# Fitting an antibody to a helix-turn-helix protein

How does an antibody grip a small surface where flexible, positively charged side chains sit beside aromatic rings and nonpolar patches? Charged and polar groups need compensation for any water they lose, while nonpolar groups need a close fit. The target here, a helix-turn-helix protein from Bacillota (possibly a single domain of it), poses both problems.

Target sequence: MNRIDVIRLKKGLSYGFIAKEAGLTPAYICYLAKGKRTNPSLEAMQKISSALGERVERVFKLNEEREVS

Starting antibody Fv, with heavy-chain and light-chain variable domains: VH: EVQLVQSGAEVKKPGASVKVSCKASGYTFTDHFMHWVRQAPGQGLEWIGYIDPDPGDTTYARKFQGRVTMTADTSTSTVYMELSSLRSEDTAVYYCARSLKPERTAFAYWGQGTLVTVSS VL: DVQVTQSPSSLSASVGDRVTITCRSSQSLLTIDGINQLSWYLHKPGKAPQLLIYEASKRASGVPDRFSGSGSGTDFTLTISSLQPEDFATYYCQQTFNWPYTFGQGTKVEIK

This is the structural model for those sequences.
Amino acid sequence: MNRIDVIRLKKGLSYGFIAKEAGLTPAYICYLAKGKRTNPSLEAMQKISSALGERVERVFKLNEEREVS
Amino acid sequence: EVQLVQSGAEVKKPGASVKVSCKASGYTFTDHFMHWVRQAPGQGLEWIGYIDPDPGDTTYARKFQGRVTMTADTSTSTVYMELSSLRSEDTAVYYCARSLKPERTAFAYWGQGTLVTVSS
Amino acid sequence: DVQVTQSPSSLSASVGDRVTITCRSSQSLLTIDGINQLSWYLHKPGKAPQLLIYEASKRASGVPDRFSGSGSGTDFTLTISSLQPEDFATYYCQQTFNWPYTFGQGTKVEIK
Repeated sequence: MNRIDVIRLKKGLSYGFIAKEAGLTPAYICYLAKGKRTNPSLEAMQKISSALGERVERVFKLNEEREVS
Repeated sequence: EVQLVQSGAEVKKPGASVKVSCKASGYTFTDHFMHWVRQAPGQGLEWIGYIDPDPGDTTYARKFQGRVTMTADTSTSTVYMELSSLRSEDTAVYYCARSLKPERTAFAYWGQGTLVTVSS
Repeated sequence: DVQVTQSPSSLSASVGDRVTITCRSSQSLLTIDGINQLSWYLHKPGKAPQLLIYEASKRASGVPDRFSGSGSGTDFTLTISSLQPEDFATYYCQQTFNWPYTFGQGTKVEIK
């Protein structure tokens, strides 16, 4: 699960702001943050992370499997 | 099969409120936003806004902010759109709509429409 | 807000004609992942709108191949290669790049 909602809410960032900065749509950011859309391209992940002011691996769990049961 | 079934036609007086329902079936209700679109007589299509059924987050077009309220009942897979302080220019057919897929923004599924008539 | 404008507002045509409708956006609808956030709908009175084309050029399921979409960025075209009797309707483009979503004013295709 990505950390888009965790980070954006902590920083007070809207989906609209992230979308504008990333060159994507607010709907896309929203669906991705909620886990309703998966498999973003590397470029999309980089742009979203940049808009959040975070490293890609901090926002997206690229090289790590984390299970919470 | 995805189906969106709306409540029946309404006749209202200026100043009243109307609440239109849209019952969804054939998919996981909480996986998709529900959008509302209207068409006044002789006019084009106008997007009103959407609701995320869980947790109930909404976004409304600025024109409708303050007059529209969208809610969802996940136990019945039904969304509602309430429009208050009705005027004659709110006379329109109101549609609920859902996108093709979460990753797509195009409206592939539409309710049958609900005519709301605001007359003195 | 993003505005989209259709041309023409109406046209008269005969069965078998090739019809083109244009949609112009006030800003680019192309996202960084290469997707144009532009859709085309067919709408007949008393019926719900029907999705024809999404992402500028992709035909929706069940839509005949006489319907095609093209264009990118700000300029888009819907083409009906050979008009059929059921195609007399009003056509709308819609941008979904940003909220609020907006529709073109519509193009009414009438029988000549």

Residues are numbered sequentially along each chain, not by an antibody scheme. The structures, and each verdict on whether a change strengthens, weakens or maintains binding, come from computation rather than measurement. Each step alters the baseline, meaning the best design so far.

## Light-chain Ile32→His

What happens when a branched hydrocarbon in CDR-L1 gives way to a polar ring? The variant ranks worse, and isoleucine stays. Neither version can be placed reliably on the target, so contacts cannot explain the difference.

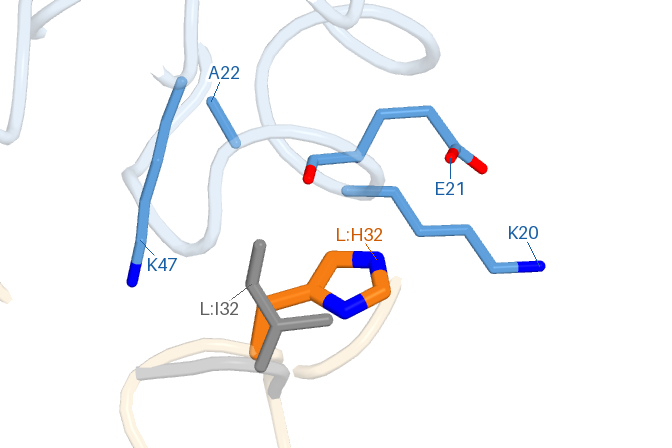
Light-chain Ile32→His, with the old binder laid onto the new pose, shows the old side chain in gray, the new in orange and target Lys20, Glu21, Ala22 and Lys47 in blue. Here and below, any dashes link polar atoms that lie close in one sampled model; the discussion ignores those that don't recur across predictions.

## Heavy-chain Pro55→Asp

Does CDR-H2 do better with proline or an acid? Aspartate gives a better predicted binder and joins the baseline. The proline version has no dependable placement, whereas the aspartate forms a salt bridge with target Lys34. Pairing with that positive charge plausibly helps settle the antibody on the site.

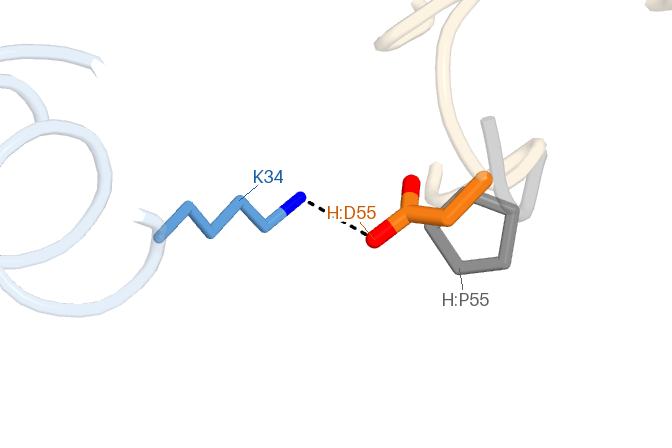
Heavy-chain Pro55→Asp is shown with target Lys34.

## Heavy-chain Ser99→Asp

How does an acid fare in place of serine in CDR-H3? It ranks better and is carried forward. Serine only grazes target Tyr31, but aspartate makes a hydrogen bond to it. A carboxylate reaches farther than a serine hydroxyl and is a strong acceptor, which probably suits the tyrosine.

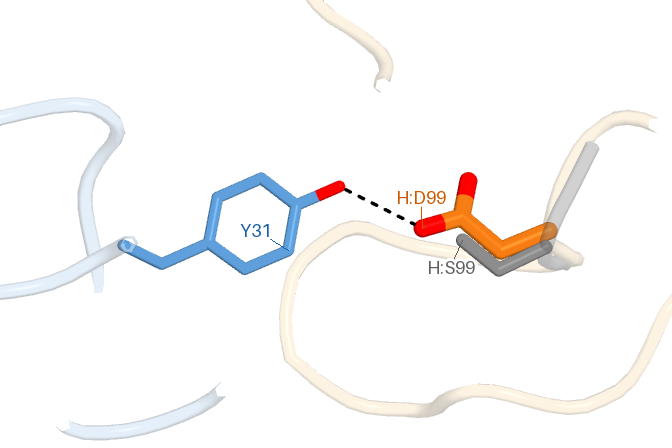
Heavy-chain Ser99→Asp is shown with target Tyr31.

## Light-chain Asp33→Glu

What does one more methylene do for this CDR-L1 acid? Predicted binding is about the same, so aspartate remains. It lightly brushes target Leu24 and Ser41, while glutamate lies against target Leu24 and Tyr28, hydrogen-bonds to Tyr28 and Ser41, and forms a salt bridge with Arg37. The cost of ordering and desolvating a longer side chain may cancel these gains.

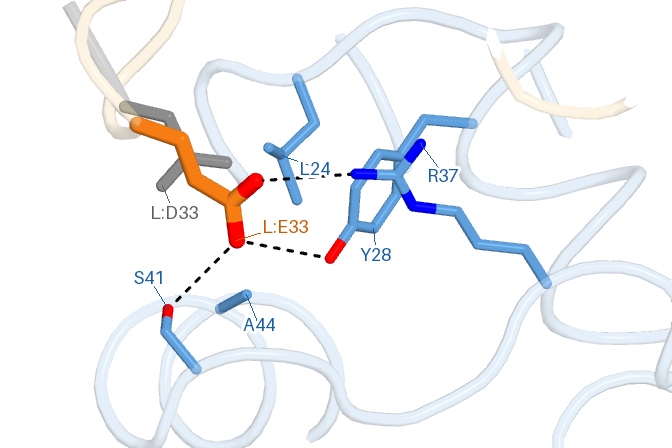
Light-chain Asp33→Glu appears among target Leu24, Tyr28, Arg37, Ser41 and Ala44.

## Heavy-chain Asp55→Trp

Can a large aromatic ring stand in for the CDR-H2 acid? The result is a far poorer predicted binder, and aspartate is kept. Tryptophan rests against target Lys34, but the salt bridge is gone. This suggests that matching the lysine's charge matters more than covering its surface.

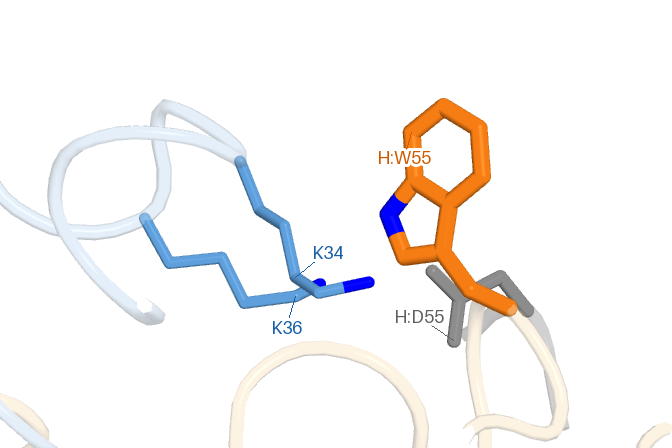
Heavy-chain Asp55→Trp is shown with target Lys34 and Lys36.

## Heavy-chain His32→Arg

How does CDR-H1 respond to a long, positive side chain? The ranking hardly moves, and the baseline keeps histidine. Both residues make only marginal contact with target Tyr31. Elsewhere, light-chain Asn98 loses its packing against target Pro26, with no evident net cost.

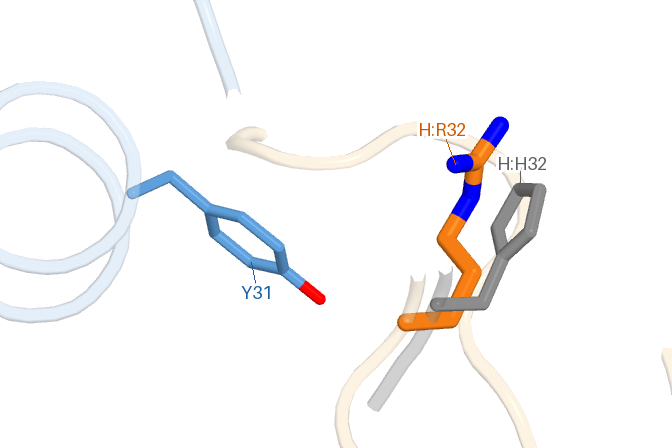
Heavy-chain His32→Arg appears beside target Tyr31.

## Light-chain Asn98→Leu

What if an amide in CDR-L3 becomes a hydrocarbon of similar size? This change is expected to hurt and is dropped. Asparagine and leucine both sit against target Pro26, so the contacts leave the loss unexplained. Perhaps the amide helps maintain the loop's shape.

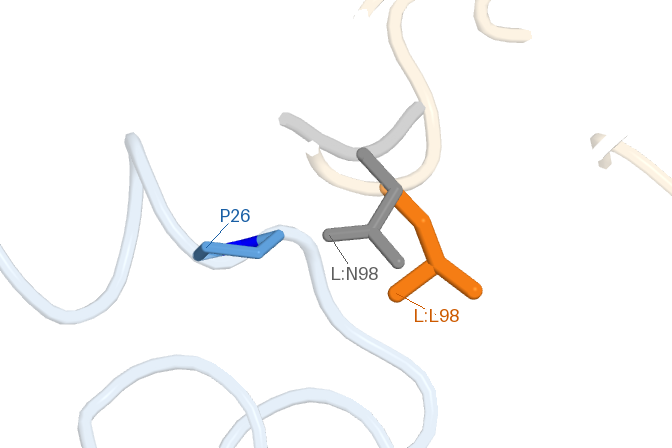
Light-chain Asn98→Leu is shown with target Pro26.

## Heavy-chain His32→Leu

Does leucine suit CDR-H1 in place of histidine? It makes a far better predicted binder, which becomes the baseline. Like histidine, leucine only skims target Tyr31, so direct contact does not account for the gain. One possibility is that it fits better within the antibody and steadies the loop.

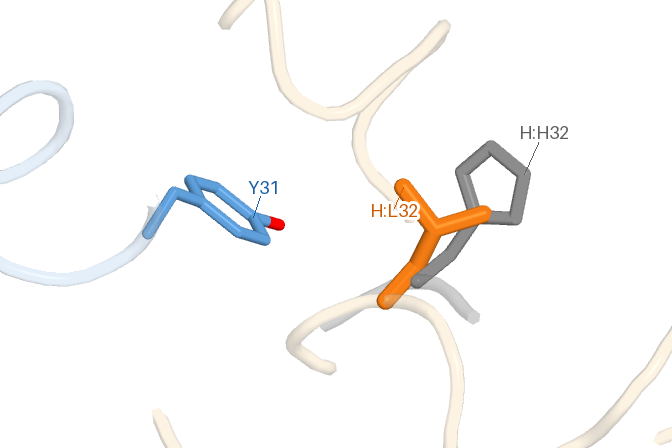
Heavy-chain His32→Leu appears beside target Tyr31.

## Light-chain Asn98→Tyr

How does an aromatic side chain compare with the CDR-L3 amide? Tyrosine ranks worse, leaving asparagine in place. The packing against target Pro26 disappears, and tyrosine finds no lasting contact of its own. Neighboring light-chain Phe97 gains contacts with target Gly23, Leu24 and Thr25, hinting at a loop rearrangement that does not pay off.

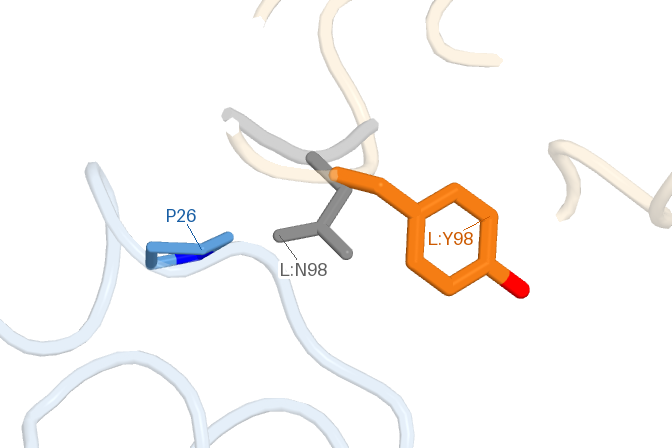
Light-chain Asn98→Tyr is shown with target Pro26.

## Heavy-chain Phe33→Pro

What follows from trading a CDR-H1 phenyl ring for proline? The design is a poorer predicted binder and is set aside. Phenylalanine packs against target Cys30 and Tyr31 and makes a backbone hydrogen bond to Tyr31. Proline retains only the Tyr31 packing. Its short reach and constrained backbone, which has no amide hydrogen, may explain those losses.

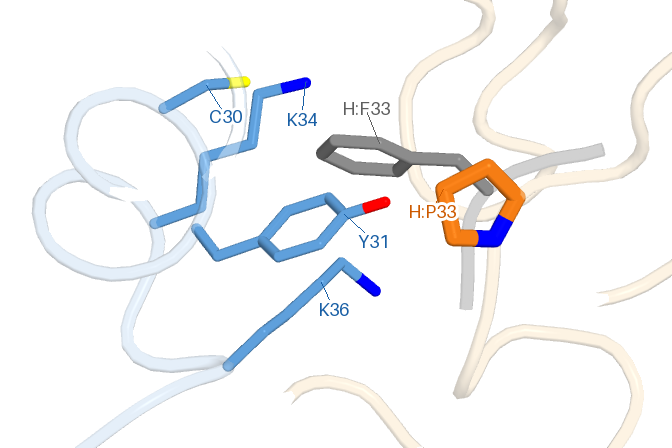
Heavy-chain Phe33→Pro appears among target Cys30, Tyr31, Lys34 and Lys36.

## Heavy-chain Leu32→Ala

What happens when the CDR-H1 leucine is trimmed to a methyl group? Alanine ranks far worse, so leucine stays. Contact with target Tyr31 is faint either way, and heavy-chain Asp52 even gains a salt bridge with target Lys36. The contacts again offer no explanation, though a need for nonpolar bulk within the loop would fit.

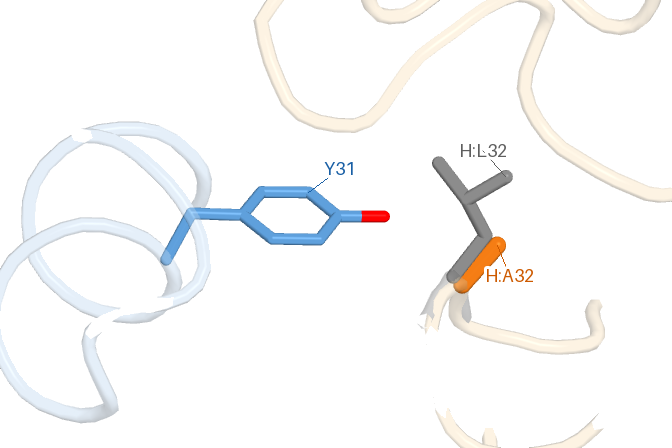
Heavy-chain Leu32→Ala is shown with target Tyr31.

## Heavy-chain Phe33→Leu

Can a branched aliphatic group replace the CDR-H1 aromatic ring? Leucine is expected to help, and it enters the baseline. It preserves the packing against target Cys30 and Tyr31 and the backbone hydrogen bond to Tyr31.

Elsewhere, heavy-chain Asp52 gains a salt bridge with target Lys36, heavy-chain Thr105 meets target Tyr31, and light-chain Trp99 meets target Ala27. The smaller side chain may let the surfaces settle closer while keeping the contacts that proline gives up.

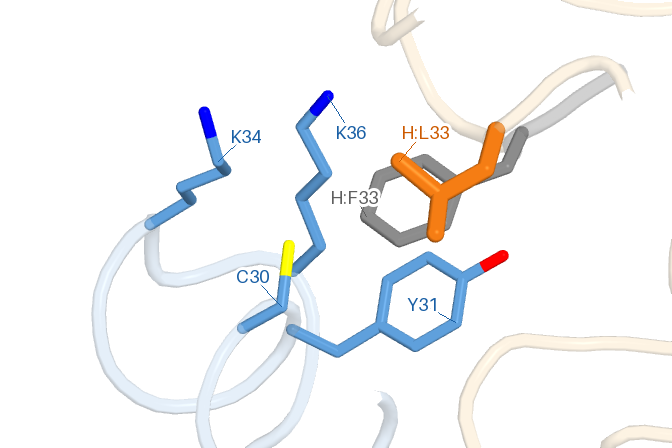
Heavy-chain Phe33→Leu appears among target Cys30, Tyr31, Lys34 and Lys36.

## Heavy-chain Asp99→Ile

Does this CDR-H3 position prefer an acid or a hydrocarbon? Isoleucine is expected to hurt badly, and aspartate is retained. The hydrogen bond to target Tyr31 gives way to simple packing. Together with the serine comparison, this points to a need for a polar partner that can reach the tyrosine.

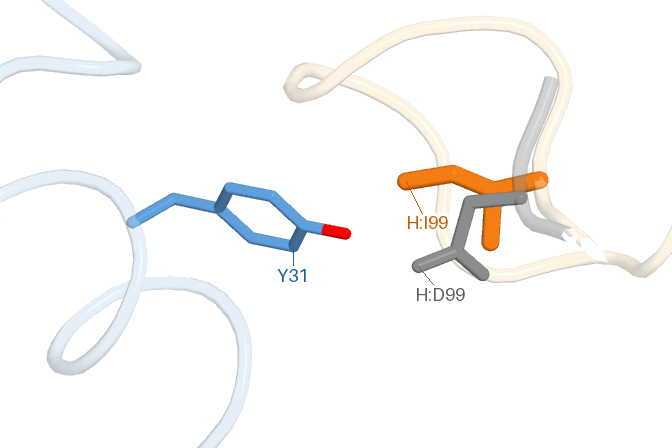
Heavy-chain Asp99→Ile is shown with target Tyr31.

## Light-chain Phe97→Met

What does a flexible thioether do in place of a CDR-L3 ring? The two designs rank about level, so phenylalanine stays. Both side chains brush target Leu24, Thr25 and Pro26. Methionine also grazes target Gly23, and light-chain Ile32 picks up packing against target Ala44. Such loose contact may be why either residue serves.

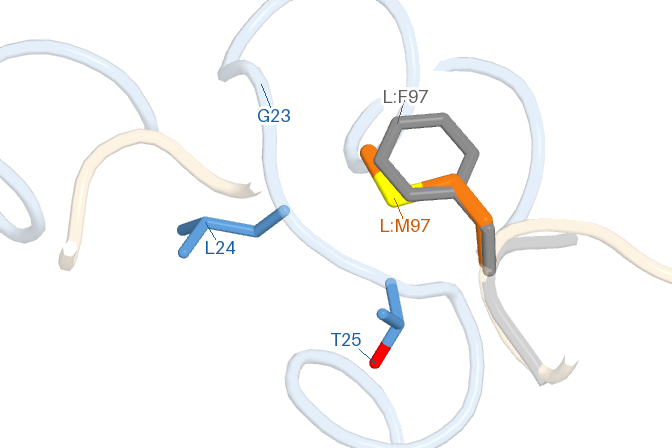
Light-chain Phe97→Met appears beside target Gly23, Leu24 and Thr25.

## Heavy-chain Leu32→Ile

Does it matter where this CDR-H1 side chain branches? The change is predicted to be roughly neutral, and the baseline keeps leucine. Both isomers skim target Tyr31, and isoleucine also brushes target Lys36. With histidine, arginine and alanine all less favorable, a medium-sized aliphatic group seems to be what counts.

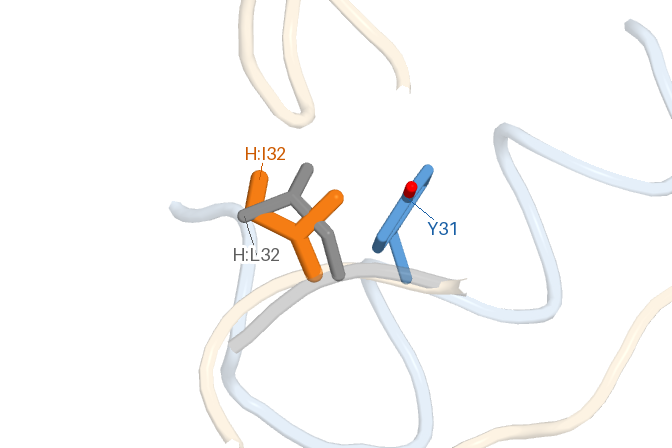
Heavy-chain Leu32→Ile is shown with target Tyr31.

## Heavy-chain Pro102→Phe

How does phenylalanine fare in place of the CDR-H3 proline? It ranks far worse and is not adopted. Proline nestles against target Tyr31, Lys36 and Arg37. Phenylalanine keeps the first two contacts but loses Arg37, and heavy-chain Thr105 no longer packs against target Tyr31. A bulkier ring on a freer backbone probably disturbs the loop's fit.

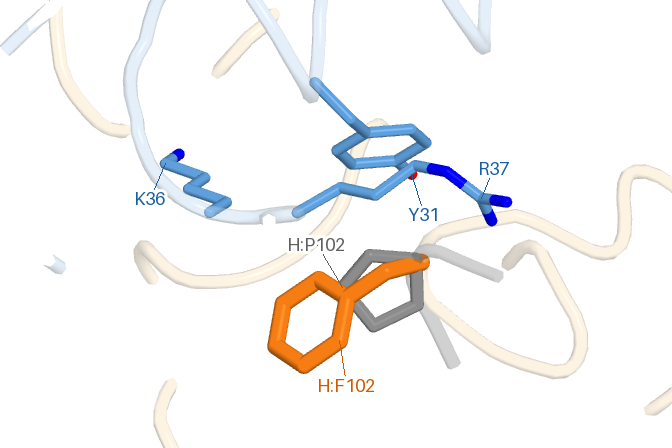
Heavy-chain Pro102→Phe appears among target Tyr31, Lys36 and Arg37.

## Heavy-chain Pro102→Tyr

What about a ring bearing a hydroxyl at the same position? Tyrosine also gives a far poorer predicted binder, so proline remains. Contact with target Tyr31 and Lys36 survives, but that with Arg37 does not. Packing is also lost between heavy-chain Thr105 and target Tyr31, and between light-chain Trp99 and target Ala27. Both aromatic variants suggest that proline's compact, rigid shape is important.

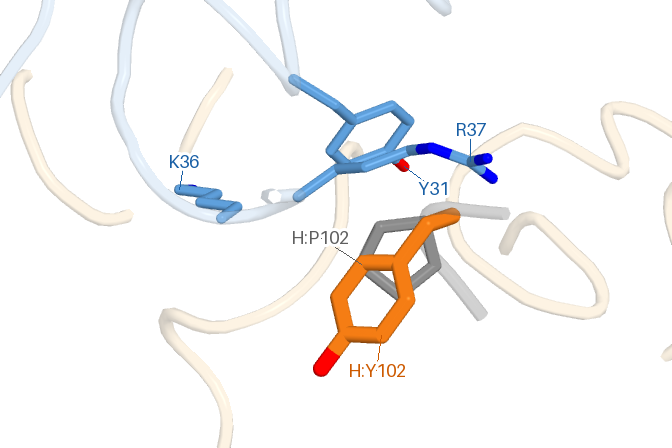
Heavy-chain Pro102→Tyr is shown with target Tyr31, Lys36 and Arg37.

## Heavy-chain Glu103→Trp

What comes of exchanging a CDR-H3 glutamate for tryptophan? Little difference in binding is expected, and glutamate stays. Each lies against target Arg37. Unlike heavy-chain Asp55, this acid has no salt bridge to lose, which may be why an aromatic replacement is tolerated.

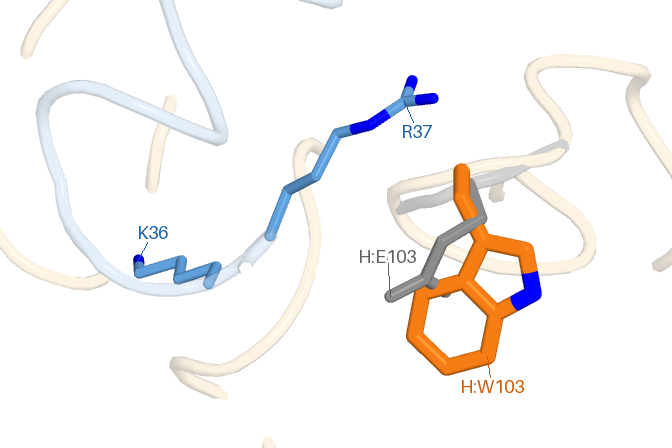
Heavy-chain Glu103→Trp appears beside target Lys36 and Arg37.

## Heavy-chain His32→Leu + Phe33→Leu + Pro55→Asp + Ser99→Asp

The best design of the series carries these four heavy-chain changes and an unaltered light chain. It is a far better predicted binder than the start, and its interface is modelled with confidence.

Final sequence: VH: EVQLVQSGAEVKKPGASVKVSCKASGYTFTDLLMHWVRQAPGQGLEWIGYIDPDDGDTTYARKFQGRVTMTADTSTSTVYMELSSLRSEDTAVYYCARDLKPERTAFAYWGQGTLVTVSS VL: DVQVTQSPSSLSASVGDRVTITCRSSQSLLTIDGINQLSWYLHKPGKAPQLLIYEASKRASGVPDRFSGSGSGTDFTLTISSLQPEDFATYYCQQTFNWPYTFGQGTKVEIK

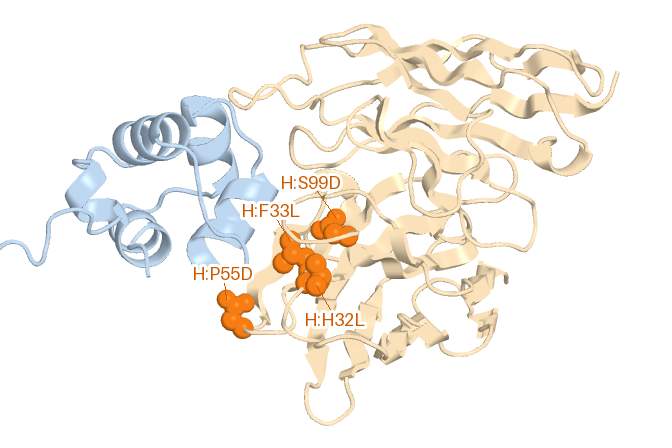
The whole final complex shows the target in pale blue and the antibody in pale orange, with side chains that differ from the start as orange spheres.

## What this target wants from a binder

The predictions favor acids facing the target's lysines. Heavy-chain Asp52, Asp55 and Asp57 form salt bridges with target Lys34, while heavy-chain Asp52 and Asp54 pair with target Lys36. Heavy-chain Thr30 adds a backbone hydrogen bond to that second lysine.

Around target Tyr31, they favor a hydrogen-bonding aspartate at heavy-chain 99, leucine at heavy-chain 33 and a compact proline at heavy-chain 102. Heavy-chain 32 does best with leucine or isoleucine, although it scarcely meets the target.

The light chain covers the target's stretch from Gly23 to Ala27, using its own Thr31, Ile32, Gln37 and Trp99. Among the residues compared, isoleucine is preferred at light-chain 32 and asparagine at light-chain 98. Light-chain 33 and 97 and heavy-chain 103 each tolerate the one alternative tried.

The predictions argue against tryptophan at heavy-chain 55, isoleucine at heavy-chain 99, aromatic rings at heavy-chain 102, proline at heavy-chain 33 and alanine at heavy-chain 32. They also disfavor histidine at light-chain 32 and leucine or tyrosine at light-chain 98. Overall, they favor matched charges, a well-placed hydrogen bond and moderate nonpolar bulk over simply adding contacts.